# Reading a minibinder interface, swap by swap

The binder covers a mostly helical surface, edged by loops, where polar and hydrophobic side chains lie side by side. That surface belongs to an Apea-like HEPN domain-containing protein from Henriciella mobilis. All structures and binding effects here are model predictions, so experiments might show otherwise.

Target sequence: MLVKYVRATDTPNWLYSFTELWSVLEQICCIQSGQDHKKIVERVSTLYEDKAHTKLMLDHLRVRRNNIIHKGYEEKSDTSERILFQLNRYVTQALWLIVSNGLEFSSKDEWVEFLDTTGSVEALRAKKIMLDKAIKFRRQDP

Starting binder sequence: MAREAEEDARLLREFARDALDLFDLNDPEIRRELIELFREFVSAFFDGSEDGGPRRRALAQRLLRLLRRVRR

Computed backbone of the complex, before any changes:
């Protein structure tokens, strides 16, 4: 399905929209603008079942963003619109999780801690078991 | 057109900043209203038939008005 073409100015409008949407991901991840873009990829990918695929897609976007900043690079047409559409979906999906707050976070710090809580379900379950053992030992419970 | 795309991205950035401060919102009716408005905004954003700039702008203004009310 073809995204509607922006009419007024093709290339400058696309580049500006892309960099602005990327900065929204920076805010969602609570990362200072222009810093640690690989951490953005890592944190956003935590929200998806297929983390490896999502990291590849986001890393492609990160490289594109870097090229825009360094070169003022523009060009290409159909891929640019698809890339902008994809970035928009990452942004709005993350915002929906924040707005709905189905996991009942109580603060921005908890949200960030969740984004950094990586690993498969199985790895997380194993870690939970070990944490339970550590708590039991320190309470000196039988 | 170009100005509308810039405003959409800018509004999303403002919304993201404010939304991160609403995790402790306890009023279920306000949260429900926020969810419904955001869903409508996203739907309008990805609707392939938009001439939808006025609709998106109206929804964005309602979102900002709600956020202003909550943060008070």
């Amino acid at each position: 399905m073809l995204v509607k073409y922006v009419r007024a100015t093709d290339t400058p409008n696309w580049l500006y929209s892309f960099t602005e949407l990327w900065s929204v991901l920076e805010q969602i991840c609570c990362i200072q603008s222009g810093q640690d873009h690989k951490k953005i990829v890592e944190r956003v990918s935590t929200l998806y079942e297929d983390k490896a695929h999502t990291k590849l897609m986001l890393d492609h976007l990160r490289v594109r963003r870097n090229n825009i900043i360094h070169k003022g690079y523009e060009e290409k047409s159909d891929t640019s619109e698809r890339i902008l559409f994809q970035l928009n979906r990452y942004v709005t999906q993350a915002l929906w999780l924040i707005v709905s707050n189905g996991l009942e976070f109580s603060s921005k710090d908890e949200w960030v801690e969740f984004l950094d809580t990586t690993g498969s379900v199985e790895a997380l379950r194993a870690k939970k078991i070990m944490l339970d053992k550590a708590i039991k030992f320190r309470r000196q419970d039988p | 057109m170009a100005r509308e795309a810039e405003e959409d991205a800018r509004l999303l950035r403002e919304f993201a900043r404010d939304a991160l401060d609403l995790f402790d919102l306890n009023d279920p009716e306000i949260r429900r209203e926020l969810i419904e408005l955001f869903r409508e905004f996203v739907s309008a954003f990805f609707d392939g038939s938009e001439d939808g700039g006025p609709r998106r702008r109206a929804l964005a203004q309602r979102l900002l008005r709600l956020l202003r009310r909550v943060r008070r």

Swaps are always in the binder, a 72-residue helical miniprotein. Each round builds on the best design so far, called the reference, and is compared with it.

## 1. R13→K

Can lysine stand in for arginine on helix 1?

Result: R13→K is predicted to bind more weakly. Lysine keeps the salt bridge to target E20 and contact with V24, but loses the S23 hydrogen bond and Q27 contact. Arginine's broader tip may serve this starting design better.

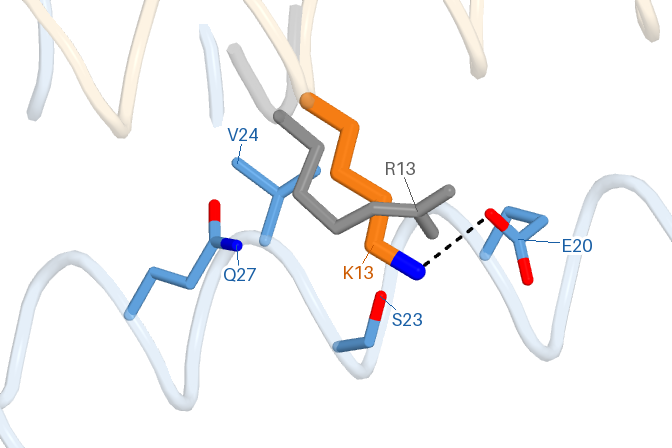
R13→K, with the old side chain gray, the new one orange, and target E20, S23, V24 and Q27 blue. Only one of the repeated predictions is pictured each time, with dashes for its possible hydrogen bonds; some don't hold up in repeat predictions, and the text doesn't count them.

## 2. R17→N

What does a short amide do one turn along?

Result: R17→N lowers predicted affinity. Arginine only grazes target Q27, whereas asparagine hydrogen-bonds to it, so the contacts do not explain the decline.

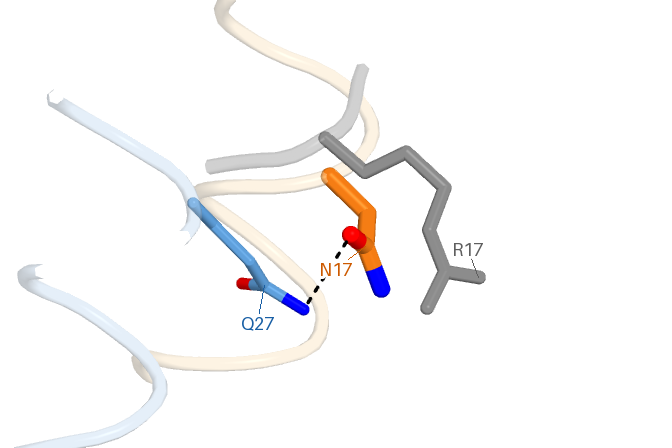
R17→N beside target Q27.

## 3. A16→L, R17→Q, L20→F

How does helix 1 fare with larger hydrophobic residues and a glutamine?

Result: The variant is predicted to bind much more weakly. L16 presses against target V24, Q27, I28 and L95, which alanine only brushes. Q17 hardly reaches target Q27, and F20 adds target I28, C30 and W111. Binder F23 and F46 lose contacts, perhaps through crowding, but no swap can be singled out.

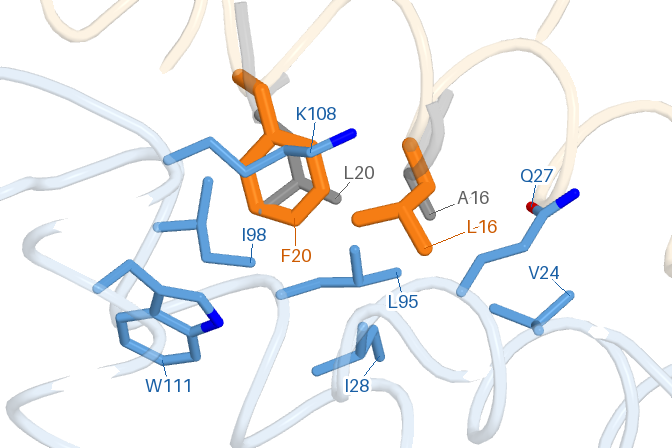
L20→F and A16→L among target V24, Q27, I28, L95, I98, K108 and W111.

## 4. R13→Y, F38→M, F45→H

What happens when helices 1 and 2 change together?

Result: Binding is far less likely, by the model. Y13 loses the salt bridge to target E20 and the hydrogen bond to S23. M38 loses target V99, while H45 stays against target N88. Removing the charge pair is one plausible cost.

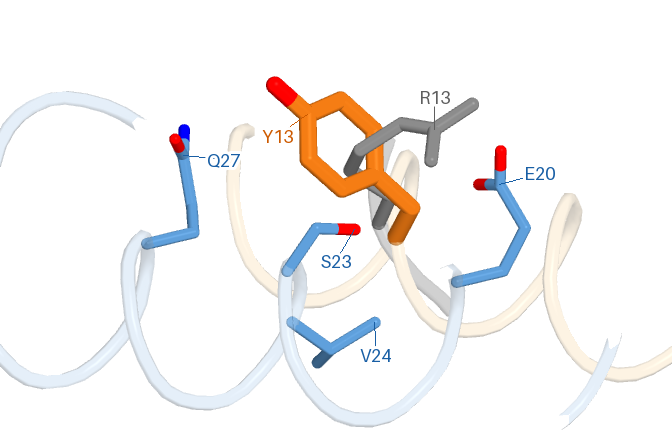
R13→Y with target E20, S23, V24 and Q27.

## 5. A16→L

What does leucine at position 16 do alone?

Result: A16→L sharply lowers predicted affinity. The model cannot place this binder reliably, so its contacts are unknown. Alanine sits close to target V24, Q27, I28 and L95, suggesting too little room for leucine.

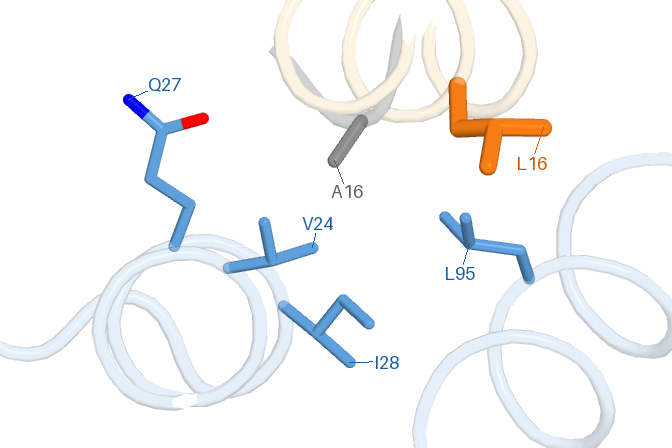
A16→L laid onto the earlier design's pose, with target V24, Q27, I28 and L95.

## 6. F23→W

How does a larger ring suit position 23 on helix 1?

Result: F23→W is predicted to bind far more weakly. Phenylalanine nestles among target I98, N101, F105, S106, S107, K108 and W111. Tryptophan yields no trustworthy placement, possibly because it overfills this pocket.

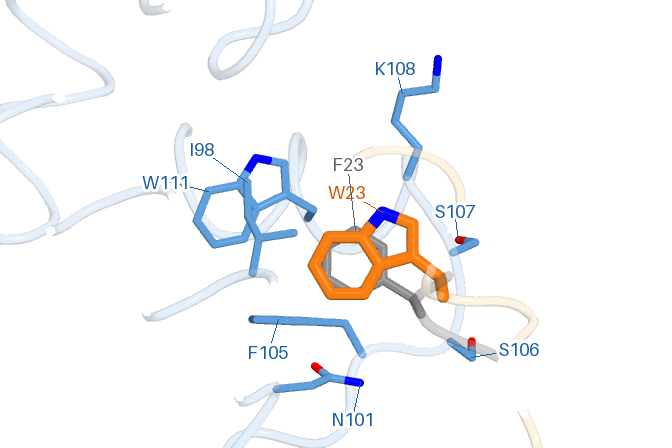
F23→W with target I98, N101, F105, S106, S107, K108 and W111.

## 7. A2→H, F38→L, F46→M

What follows from replacing two helix 2 rings and adding histidine near the N terminus?

Result: Predicted affinity is lower. H2 trades target N13 for P12 and Y16. L38 keeps target L95 but loses W96 and V99. M46 merely skims target F85 and N88, where phenylalanine covers these plus R89 and T92. Broad rings may fill this surface better.

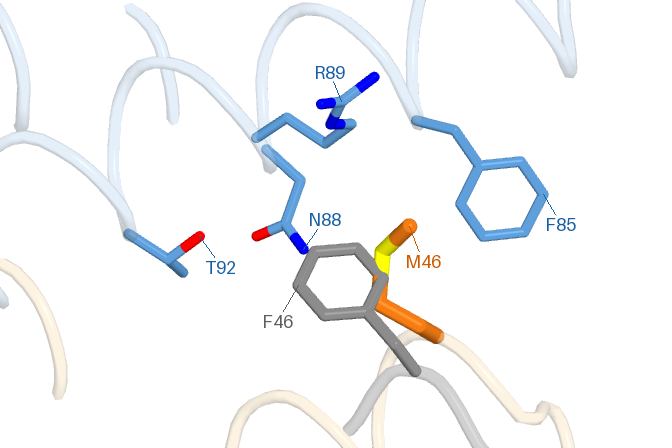
F46→M with target F85, N88, R89 and T92.

## 8. A5→M, R13→K, F46→Y

How does the lysine swap fare alongside methionine and tyrosine?

Result: The combination is predicted to bind more tightly, replacing the starting design as the reference. On helix 1, M5 reaches target L84, where alanine only brushes N13 and S17. K13 retains target E20 and V24, and Y46 keeps target F85 and R89 but loses N88 and T92. Binder E6 gains a backbone hydrogen bond with target S17. Since R13→K alone is unfavorable, methionine's hydrophobic reach is a plausible, unproven contributor.

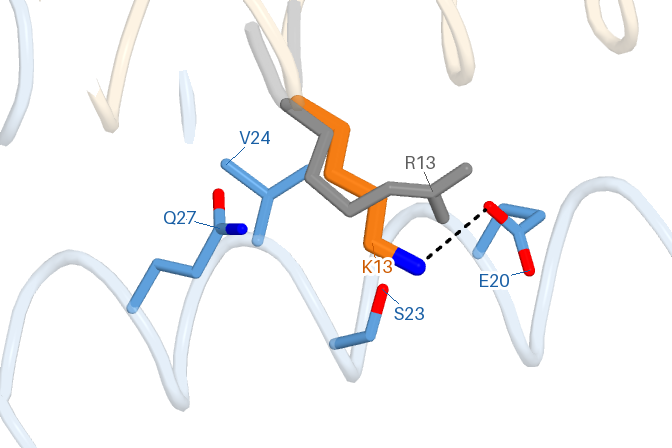
R13→K beside target E20, S23, V24 and Q27.

## 9. L20→F

What does phenylalanine at position 20 do without its round 3 companions?

Result: L20→F raises predicted affinity and joins the reference. The ring keeps target I98 and K108 and adds I28, C30 and W111, apparently filling hydrophobic space that leucine leaves open. The gain comes despite binder F23 losing its backbone hydrogen bond with target N101.

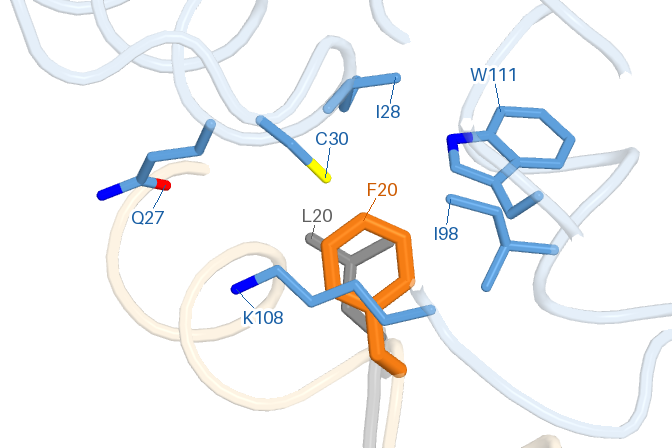
L20→F among target Q27, I28, C30, I98, K108 and W111.

## 10. A2→R

Does a positive charge near the start of helix 1 matter?

Result: A2→R is less likely to bind, by the model. Alanine has no stable contact in this reference, and arginine only grazes target N13 and E81, leaving the cause unclear.

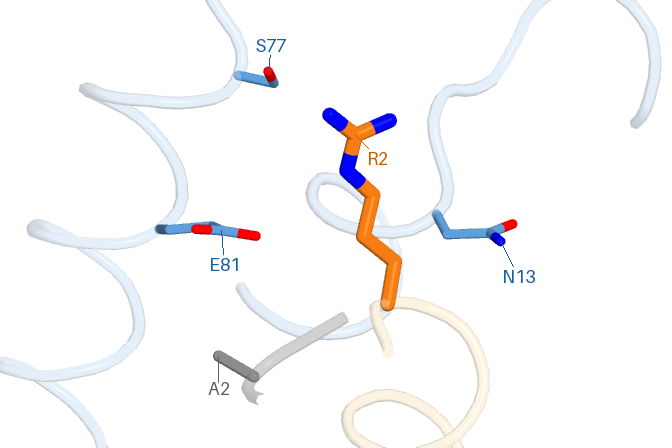
A2→R, with the old binder laid onto the new pose, near target N13, S77 and E81.

## 11. M1→S, A9→V, D24→E

What comes of swaps at the N terminus and along helix 1?

Result: Predicted affinity is about the same, and the reference stands. V9 adds target S17 and E20 to alanine's L21 contact. Position 1 remains unengaged, and position 24 still only skims target S106. Contacts gained and lost elsewhere may cancel.

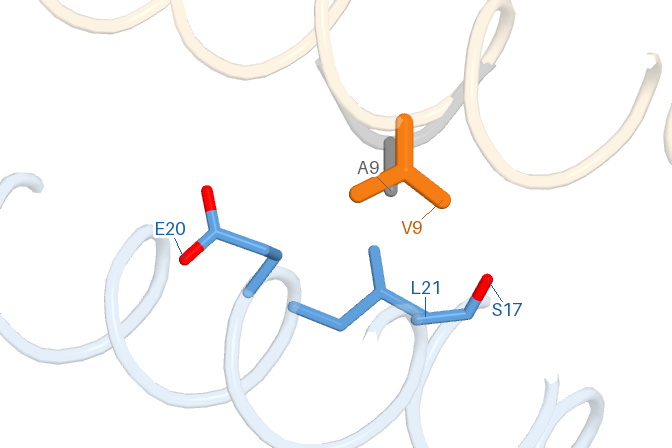
A9→V with target S17, E20 and L21.

## 12. A9→V

What does valine contribute alone?

Result: A9→V leaves predicted binding essentially unchanged and is not adopted here. Valine adds target E20, and binder K13 gains a hydrogen bond to target S23, while binder Y46 loses target R89. Extra contacts need not raise predicted affinity.

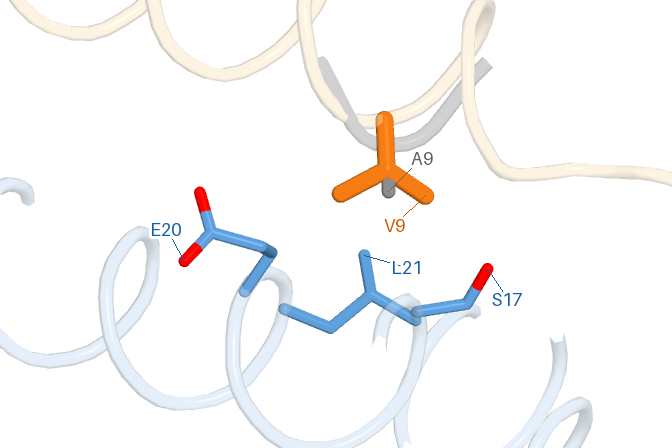
A9→V alone, beside target S17, E20 and L21.

## 13. A9→V, R10→P, R39→E

What if valine comes with the replacement of two arginines?

Result: This design is predicted to bind more tightly, and all three swaps enter the reference. V9 meets target S17, E20 and L21. On helix 2, E39 keeps arginine's contact with target W96 and adds a hydrogen bond to it. P10, like arginine, scarcely touches target Y16, and proline usually strains helices. Valine alone is neutral, so the new bond or reduced positive charge may help, though neither is isolated.

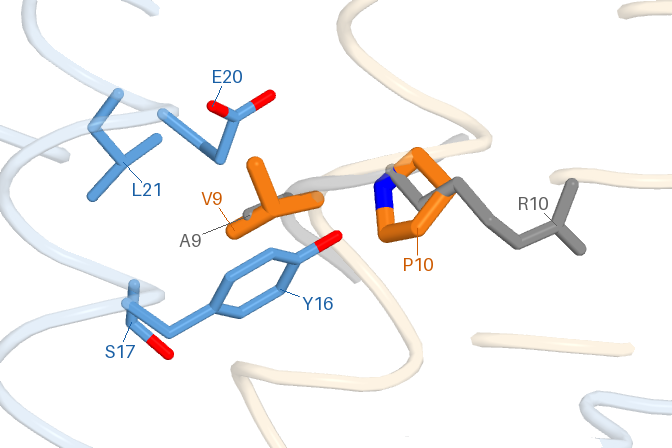
A9→V and R10→P with target Y16, S17, E20 and L21.

## 14. M5→H, E6→D, F23→W

How does tryptophan fare with two swaps early in helix 1?

Result: Predicted affinity is much lower. H5 loses methionine's contacts with target L84, F85 and N88. The shorter D6 gives up target Y16 and hydrogen bonds with N13 and S17. W23 hydrogen-bonds to the backbone of target I98 but loses S106 and K108. Any of these could contribute, and round 6 casts suspicion on tryptophan.

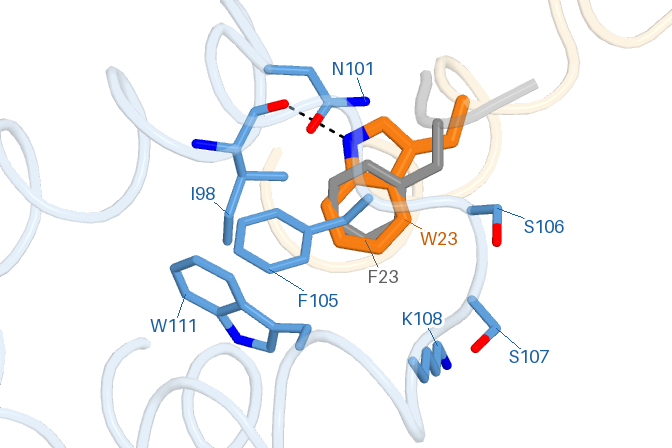
F23→W among target I98, N101, F105, S106, S107, K108 and W111.

## 15. E7→Q

Does neutralizing this helix 1 glutamate matter?

Result: E7→Q is about as likely to bind, by the model, and is not kept. Neither side chain makes lasting contact with the target.

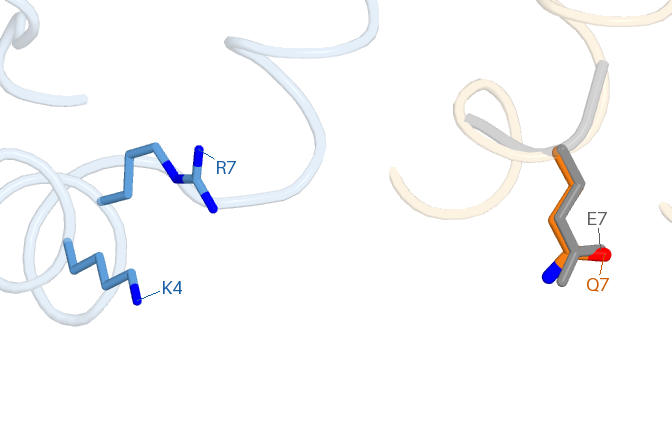
E7→Q with target K4 and R7.

## 16. F45→Q

Can an amide replace a ring on helix 2?

Result: F45→Q is predicted to bind more weakly. It exchanges contact with target F85 for a hydrogen bond to N88, while binder K13 loses its bond to target S23. The new polar contact probably fails to repay the lost aromatic packing.

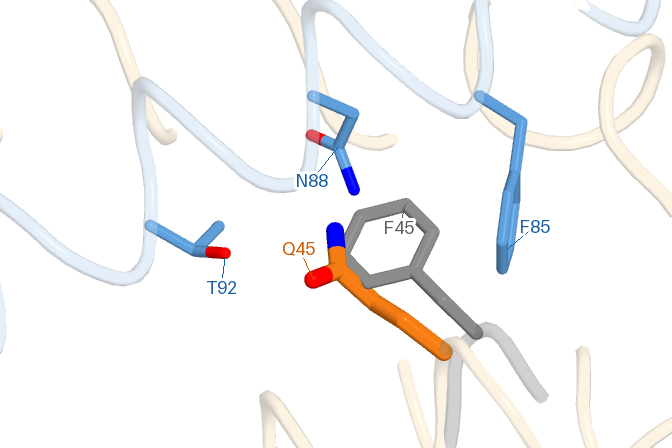
F45→Q with target F85, N88 and T92.

## 17. Q61→R

What does an added charge on helix 3 do?

Result: Q61→R leaves predicted affinity about level, so the reference stays. Neither residue steadily engages the target, which fits the outcome.

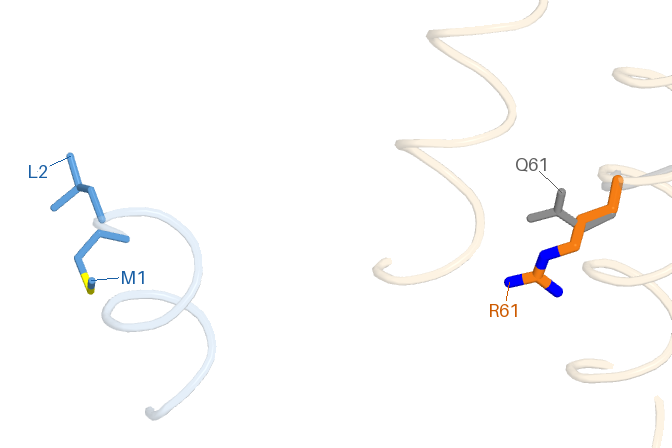
Q61→R with target M1 and L2.

## 18. K13→R, E39→L, F45→Y

What happens when arginine returns alongside two helix 2 swaps?

Result: The model makes binding far less likely. R13 keeps the salt bridge to target E20 but lacks the S23 hydrogen bond. L39 touches target W96 but cannot hydrogen-bond to it, and Y45 shifts from target F85 to N88. These losses may add up, though their shares are unknown.

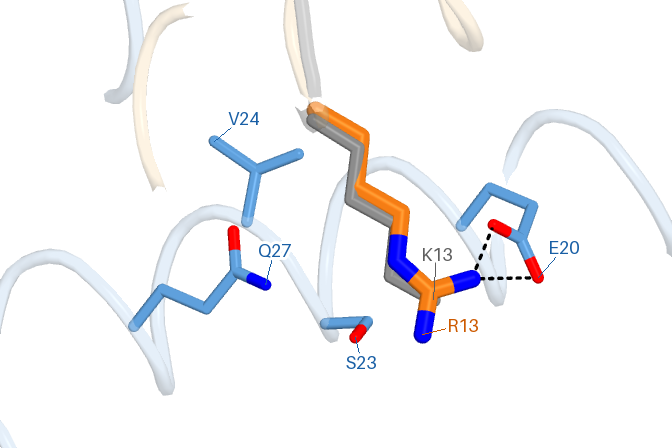
K13→R with target E20, S23, V24 and Q27.

## What this target wants

The best design comes from round 13 and carries A5→M, A9→V, R10→P, R13→K, L20→F, R39→E and F46→Y. It is predicted to bind much more tightly than the start, with a confidently modelled interface.

Final binder sequence: MAREMEEDVPLLKEFARDAFDLFDLNDPEIRRELIELFEEFVSAFYDGSEDGGPRRRALAQRLLRLLRRVRR

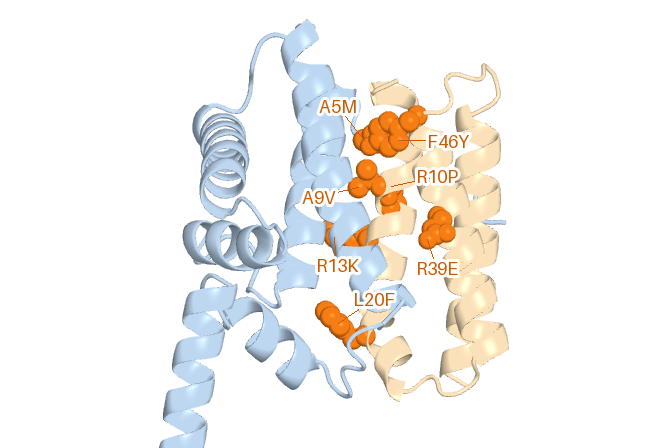
The final complex, with the target pale blue, the binder pale orange and side chains that differ from the start as orange spheres.

The predictions favor phenylalanine at binder positions 20 and 23, against the target patch around I98, K108 and W111. L20→F is the only gain isolated by a single swap. They also favor a small residue at position 16 and phenylalanine at 45, beside target F85.

Evidence from combined swaps is less certain, but supports methionine at 5 near target L84 and phenylalanine at 38 over target L95, W96 and V99. The favored polar contacts are a positive residue at 13 facing target E20, glutamate at 6 reaching target N13, and glutamate at 39 bonding to target W96. Whether arginine or lysine better suits position 13 may depend on the surrounding design.

Above all, the predictions advise against leucine at 16 and tryptophan at 23. They also disfavor arginine at 2, asparagine at 17 and glutamine at 45, even though both amides form new hydrogen bonds.